# Reshaping a minibinder against cyanate hydratase

The target was cyanate hydratase from *Escherichia coli*: MIQSQINRNIRLDLADAILLSKAKKDLSFAEIADGTGLAEAFVTAALLGQQALPADAARLVGAKLDLDEDSILLLQMIPLRGCIDDRIPTDPTMYRFYEMLQVYGTTLKALVHEKFGDGIISAINFKLDVKKVADPEGGERAVITLDGKYLPTKPF

The starting design was a 93-residue helical minibinder: GGSDAEDEAMIAELIDLGMRALSRPFGEFLSAMFEIHETAEQEMSTPAAIRLFRRLLPRLIAVAKDPDATEVERSHAFVMVLEAQDALEELEQ

Predicted structure:
Amino acid sequence: MIQSQINRNIRLDLADAILLSKAKKDLSFAEIADGTGLAEAFVTAALLGQQALPADAARLVGAKLDLDEDSILLLQMIPLRGCIDDRIPTDPTMYRFYEMLQVYGTTLKALVHEKFGDGIISAINFKLDVKKVADPEGGERAVITLDGKYLPTKPF
Amino acid sequence: GGSDAEDEAMIAELIDLGMRALSRPFGEFLSAMFEIHETAEQEMSTPAAIRLFRRLLPRLIAVAKDPDATEVERSHAFVMVLEAQDALEELEQ
């Protein structure tokens, strides 16, 4: 039976505890996700209270982080989604993504519609990935992939 | 799945959840949409999930086309229509 949160997002309290345990153990998100068969970004979203883990993945993650059984059950609960309130965050890292949409949002819409027609990219059939690659001029570049099934608008 | 009566109760609850969420802030809307789709996938038989989306779709389409609905309600309904159509297509294969 699937359990879901109704009122307060208690998954956020767990996320704080997980981040502390992760820091004490000096674990990366990749190390925590390893062996689950799930993408690093999906497992990370679950640890931060935004996704539900399958039972086997929740147990594996829980063992790595020394979580109790209640916490392992909470990781399997459908969370209340929304990691940012309705206001634009002031945190520079998160703000940068809002800035990108201010500059490129209409460009993204135009290019997507030209290539695929009227419609949207699925939020449900969706994958996220973050990779570090070398910059040709020295240093590093972040490559972020937003991979979603295209949902054409259909007459109705 | 469960018994026919349990399936029908779950379908009614999920439709009510989806319809109530149309006027809600983006985060609450997303939570409702994810809950509907995850519950259909994980808790419902294929026939019950098909009934859910077949009944939900006309309600969502009505809101998406309703000039008296708010822009937020129409936008949220539009998104749910496309996600529900995709889910139904996959279920009916």

Let's begin with the site. Binder helix 2 lay against target I2, S4, I78, L80 and R81, reaching across to A123 and I124. Helix 3 met target F156, while helix 4 covered the target stretches from I120 to I124 and from K149 to F156.

All structures and binding effects here came from computation, not experiment. Each variant was made from the best design so far, which we'll call the parent sequence. Mutations always refer to the binder.

## 1. F34K, E35Q, E83L

F34 rested against target R81, A123 and I124. E35 hydrogen-bonded to target S4, and E83 to target S122 and the A123 backbone. Replacing all three was predicted to be deleterious. No reliable binding pose emerged, perhaps because leucine cannot make glutamate's hydrogen bonds and lysine suits a nonpolar patch poorly.

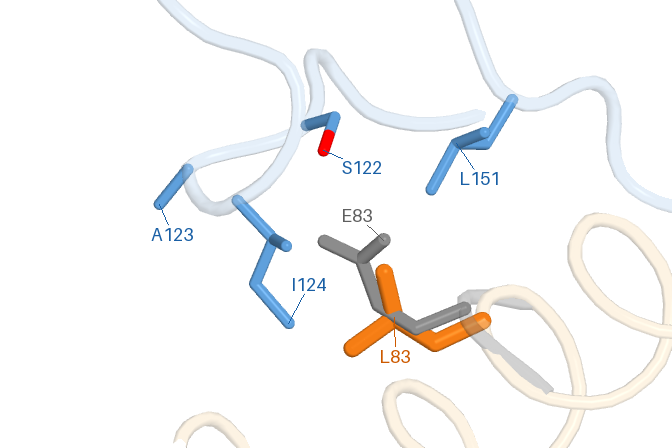
E83L beside target S122, A123, I124 and L151, with the old side chain gray, the new one orange and the target blue. Dashes in these pictures mark polar contacts in a single prediction; the text counts only contacts that most of the models share.

## 2. E35F, V79I, E83W

E35 touched target S4 and I78, V79 met target I120, and E83 bonded to target S122 and A123. The result was a predicted loss. The binder could not be placed with confidence; trading two hydrogen-bonding glutamates for bulky aromatics was a plausible cause.

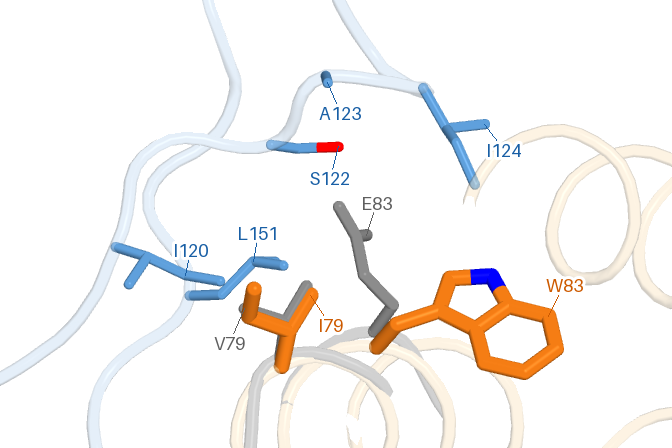
E83W and V79I among target I120, S122, A123, I124 and L151.

## 3. E43V, K65A

E43 leaned on target I2, while K65 lay against target F156 and bonded to its backbone. This pair was predicted to be neutral and was not kept. V43 had no lasting contact and A65 only grazed F156, suggesting that the original contacts were dispensable.

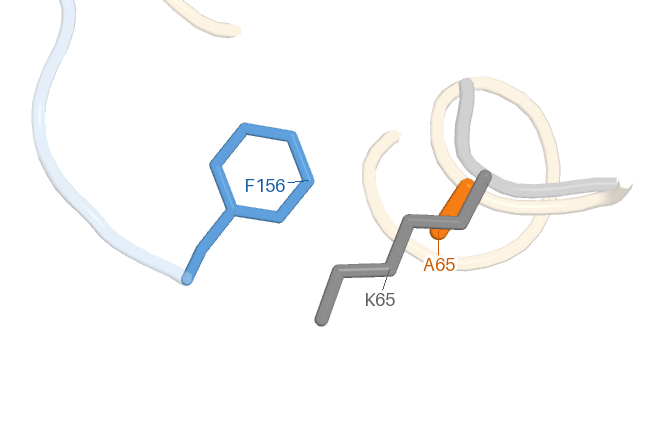
K65A next to target F156.

## 4. T39Y, F78V, Q85M

T39 brushed target I2 and I78, F78 contacted target T153, and Q85 met target K154. These mutations were expected to reduce affinity. The pose became uncertain. Shrinking F78 may have removed useful packing, although its effect was not isolated.

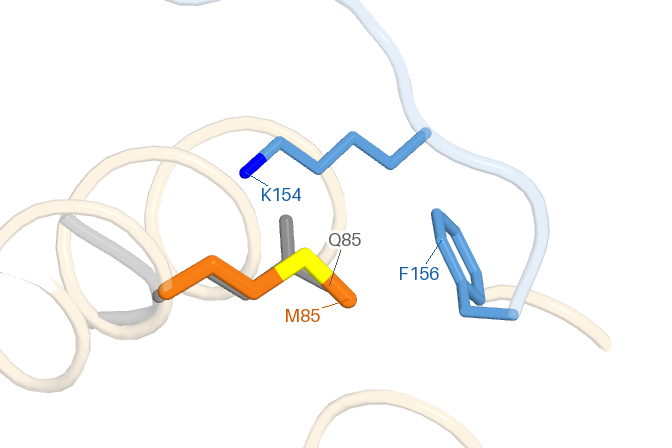
Q85M with target K154 and F156.

## 5. F34M, A64V, V79H

F34 spanned target R81, A123 and I124; A64 and V79 touched target F156 and I120, respectively. Predicted affinity hardly moved, and the parent sequence stayed. V64 and H79 kept those partners, while M34 retained only R81. A new bond from binder E83 to the target I124 backbone may have compensated.

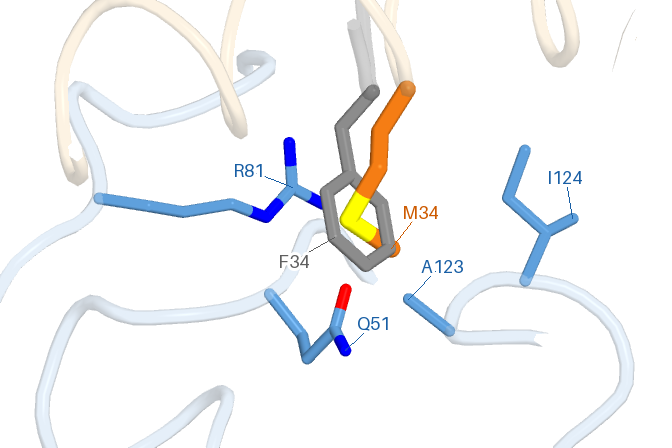
F34M amid target Q51, R81, A123 and I124.

## 6. D4E, E38D, Q85R

D4 had no regular partner, E38 formed a salt bridge with target R81, and Q85 rested on target K154. Here came a slight predicted gain, and this variant became the parent sequence.

D38 preserved the bridge, and R85 added hydrogen bonds to the backbone of target P152 and T153. Binder F78 also reached target F156, though binder E89 lost its bridge to target K154. Arginine's long reach and hydrogen-bond donors suit backbone carbonyls, which may explain the benefit.

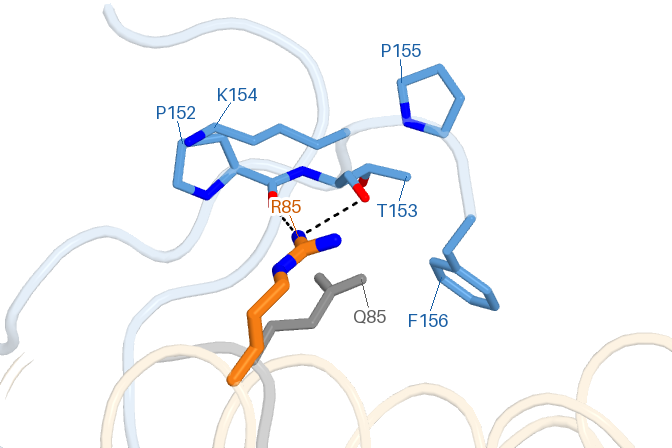
Q85R along target P152 through F156.

## 7. E13D, L82S, E90W

E13 skimmed target I2, and L82 nestled among target I120, L151, P152 and T153. E90 bonded to target N125 and paired with target K149. The predicted loss was large. No convincing pose remained, probably reflecting the removal of both a central hydrophobic side chain and a salt bridge.

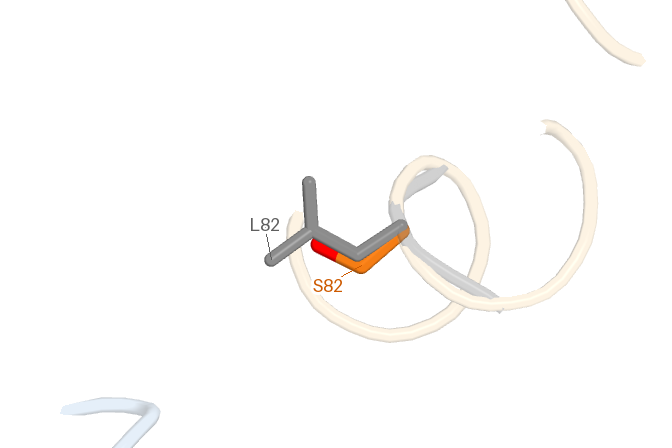
L82S, with the old binder laid onto the new pose and no target residue near enough to draw.

## 8. M10W, S31H, R85E

M10 touched target I2. S31 bonded to the target backbone at P79 and R81, as R85 did at P152 and T153. The combination was predicted to be deleterious, and its placement was unreliable. Histidine may have crowded the target loop, and glutamate cannot donate arginine's hydrogen bonds.

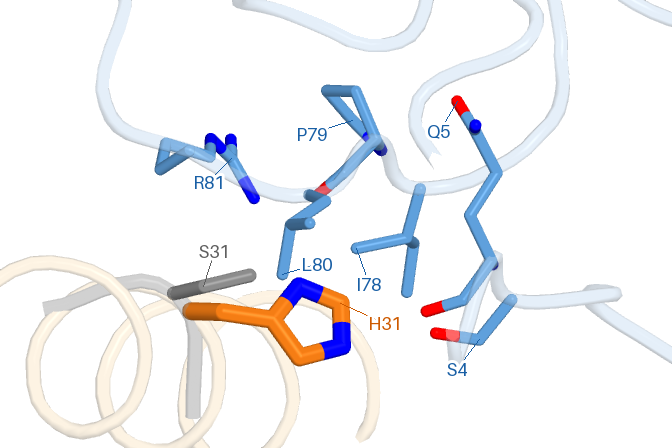
S31H near target S4, Q5 and I78 through R81.

## 9. Q42R, A84S

Neither Q42 in helix 2 nor A84 in helix 4 touched the target consistently. Mutating them was expected to reduce affinity sharply. The binder had no dependable pose, and the original contacts offered no explanation.

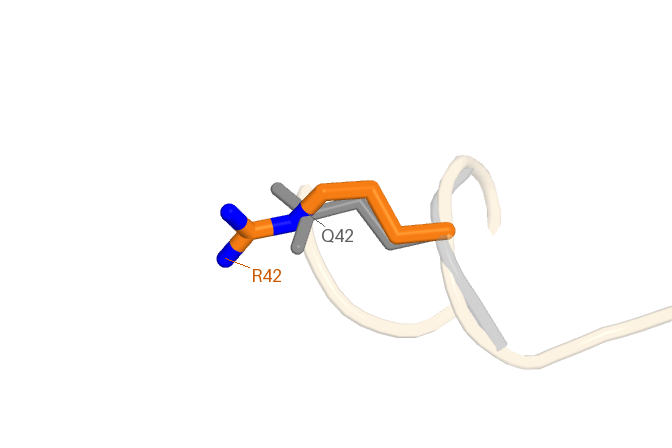
Q42R, with the old binder overlaid on the new pose and no target residue within drawing range.

## 10. E13A, Q42R

E13 made only glancing contact with target I2, and Q42 had no settled partner. The change was predicted to be neutral, leaving the parent sequence in place. R42 bonded to the backbone of target L53 and Q76, but binder L82 and R85 lost contact with target T153, possibly cancelling any benefit. Evidently Q42R could be tolerated, which cast suspicion on A84S, or that pairing, in variant 9.

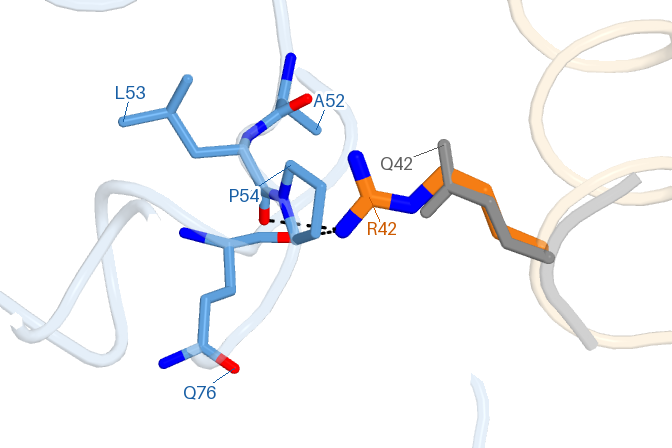
Q42R facing target A52, L53, P54 and Q76.

## 11. G27D, A64W, L82Y

G27 grazed target R81, A64 adjoined target F156, and L82 sat between target I120 and residues 151 to 153. A large predicted loss followed, with no trustworthy pose. Tryptophan and tyrosine may have overfilled spaces that suited smaller side chains.

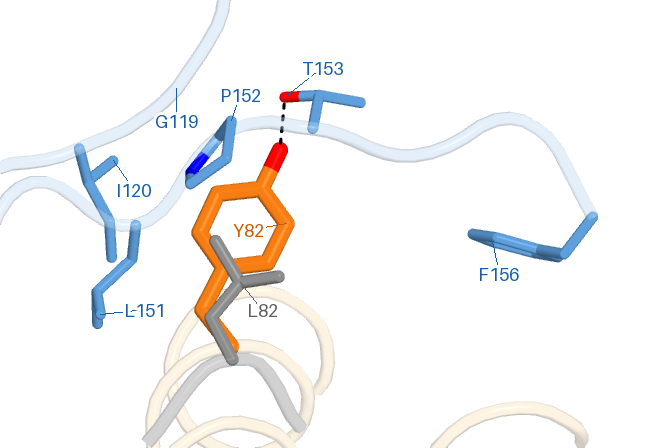
L82Y surrounded by target I120, L151, P152, T153 and F156.

## 12. G2P, Q42R

G2, at the start of helix 1, and Q42 both lacked stable target contacts. Together, the mutations were predicted to be beneficial, and both entered the parent sequence.

R42 lay against target A52 and bonded to the backbone of A52 and L53, while P2 found no partner. Binder L82 and R85 again let go of target T153. Since Q42R had brought no gain in variant 10, context seemed to matter: arginine sat differently here, and proline may have steadied the helix's beginning.

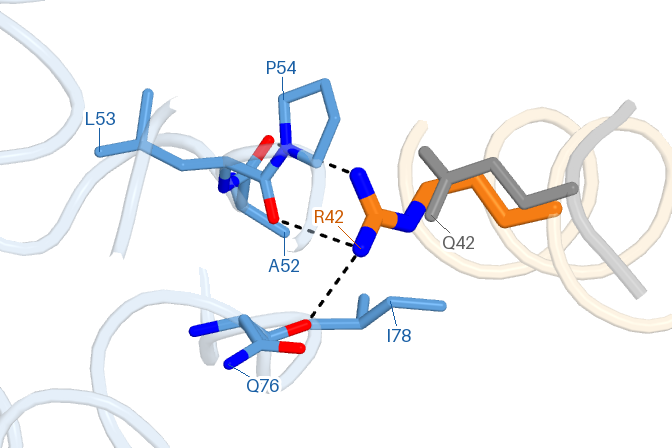
Q42R beside target A52, L53, P54, Q76 and I78.

## 13. S45P, H76R

S45, in the loop after helix 2, and H76, in helix 4, had no persistent target partners. This variant was expected to reduce affinity. Neither replacement engaged the target. Some contacts appeared elsewhere, but binder F34, D38 and R42 lost packing against target A123, I78 and A52, respectively, hinting at a shift of helix 2.

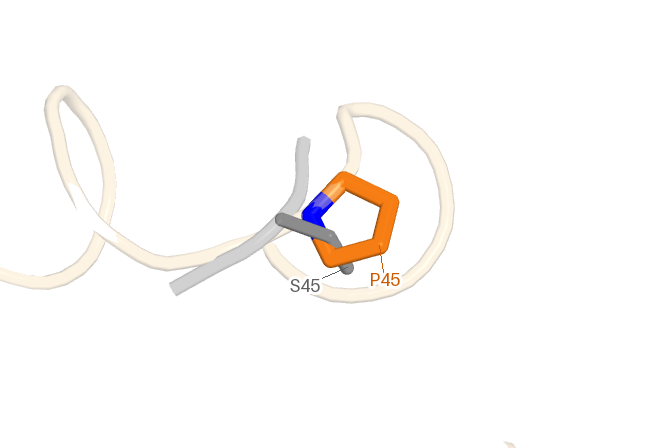
S45P, with no target residue close enough to show.

## 14. E13A, L30T, S45P

In the parent sequence, none of E13, L30 and S45 held a steady target contact. Their replacement was expected to enhance affinity, and all three mutations were carried forward.

The new residues also stayed off the target, but binder L82 and R85 regained their contacts with target T153. The benefit was presumably indirect, and no single mutation could claim it: E13A had appeared in a neutral variant and S45P in a deleterious one.

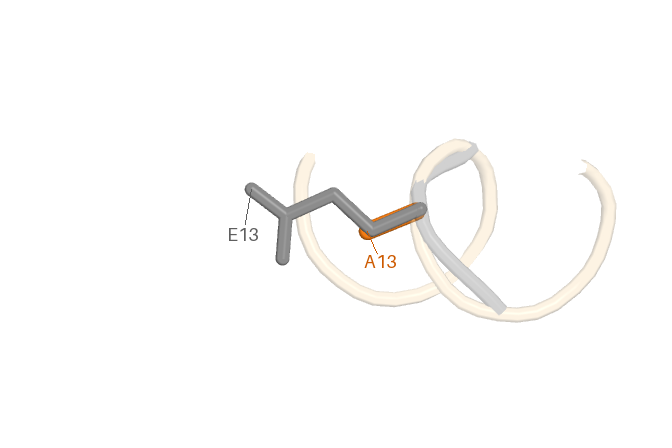
E13A, with no target residue near enough to appear.

## 15. R42M, L82Q, E83M

R42 bonded to the backbone of target A52, L53 and Q76. L82 contacted target I120, L151 and T153, and E83 bonded to target S122 and A123. The trio was predicted to be strongly deleterious. No clear pose survived, plausibly because methionines replaced hydrogen-bonding groups while a polar amide entered a hydrophobic patch.

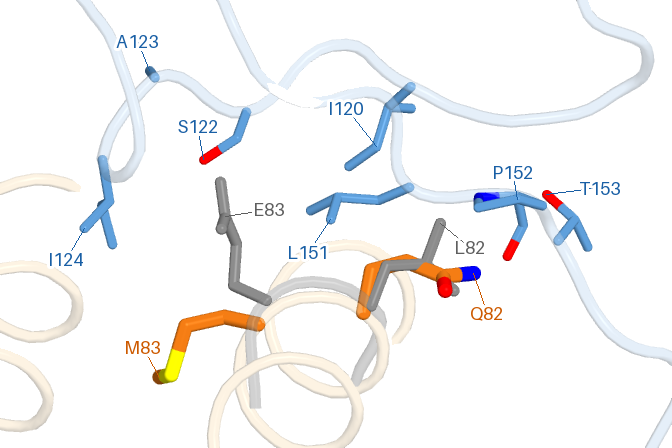
L82Q and E83M against target I120, S122 through I124, and L151 through T153.

## 16. E35Y, D38Y

Both original residues touched target I78; E35 also bonded to target S4, and D38 paired with target R81. The tyrosines brought a large predicted loss. Y35 kept its partners, but Y38 merely rested against R81, and binder R42 lost some of its hold on target A52 and L53. Aromatic packing apparently could not replace these interactions or the salt bridge.

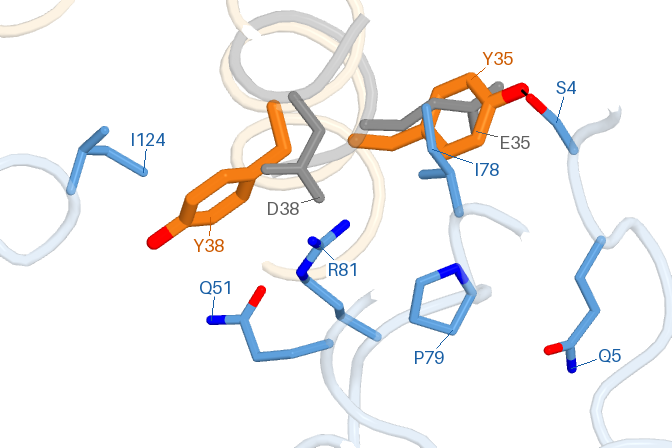
E35Y and D38Y near target S4, Q51, I78 and R81.

## 17. D38R, R42D, F78Y

D38 bridged to target R81, R42 held the target backbone at A52, L53 and Q76, and F78 touched target T153 and F156. The mutations were expected to reduce affinity greatly.

R38 met target F42 but placed its positive charge near target R81, and binder D42 made no lasting contact. Y78 gained a hydrogen bond to target T153, while binder R85 lost its backbone bonds. Repulsion and the missing arginine contacts were likely contributors.

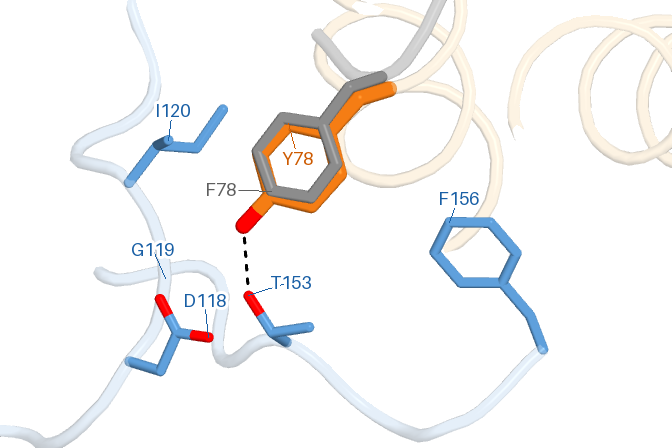
F78Y with target D118, G119, I120, T153 and F156.

## 18. H37L, F78L

H37 lay against target I124, and F78 against target T153 and F156. The two leucines were predicted to be highly deleterious. L37 still touched I124, L78 kept only F156, and binder R42 lost its bonds to target L53 and Q76. The flat rings may have helped seat the binder in a way leucine could not.

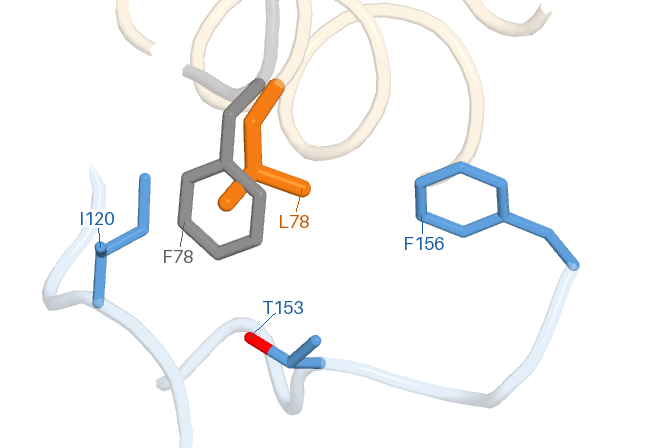
F78L beside target I120, T153 and F156.

## 19. H37F, D38Y, V79N

H37 contacted target I124, D38 engaged target I78 and R81, and V79 met target I120. The predicted loss was again large. F37 retained I124, but Y38 lay against target Q51, N79 scarcely reached I120, and binder R42 lost backbone bonds. As in variants 16 and 17, the missing salt bridge was a reasonable suspect.

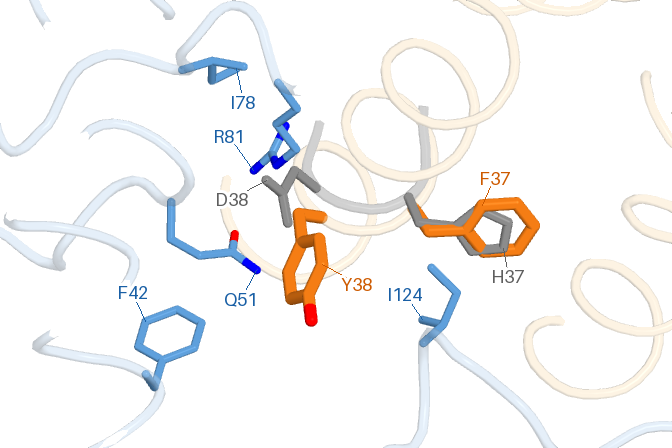
D38Y and H37F among target F42, Q51, I78, R81 and I124.

## What the predictions favored

The best design overall was variant 14: GPSEAEDEAMIAALIDLGMRALSRPFGEFTSAMFEIHDTAEREMPTPAAIRLFRRLLPRLIAVAKDPDATEVERSHAFVMVLEARDALEELEQ

It carried G2P, D4E, E13A, L30T, E38D, Q42R, S45P and Q85R. Together they gave a large predicted gain over the start, with moderate confidence in the modelled interface.

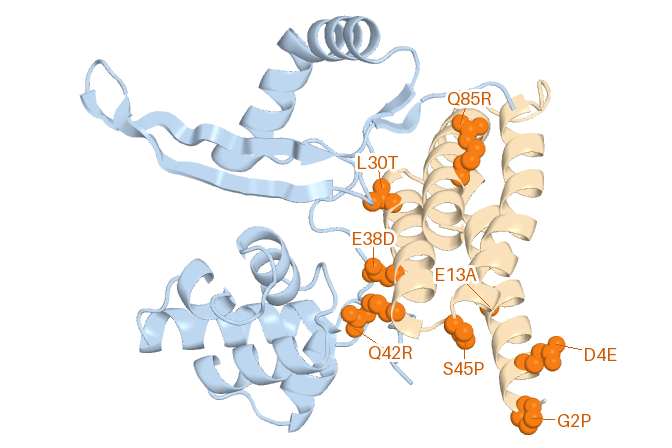
The whole final complex, with the target pale blue, the binder pale orange and side chains that differ from the start as orange spheres.

So what did this target want? Because mutations always came in groups, the preferences at individual positions remain inferences.

On binder helix 2, the predictions favored an acidic residue at 38, facing target R81, and an arginine at 42 that, in a suitable background, reached the target backbone at A52, L53 and Q76. Around these, they favored a small hydrogen-bonding residue at 31, a nonpolar one at 34, and retaining E35 and H37 beside target S4 and I124, respectively.

On helix 4, they favored phenylalanine at 78, against target T153 and F156, and leucine at 82, between target I120 and L151. Polar groups flanked that packing: glutamate at 83 for target S122 and A123, arginine at 85 for the backbone of target P152 and T153, and acidic residues at 86 and 90 for target K149, although position 86 was never varied. Binder positions 43 and 65 appeared more forgiving.

The predictions disfavored variants that removed or reversed the charge at binder position 38, made 82 polar or bulky, replaced the carboxylate at 83 with a hydrophobic group, or shrank the ring at 78. Mutations away from the interface could tip predicted affinity either way, so they could not be assumed harmless.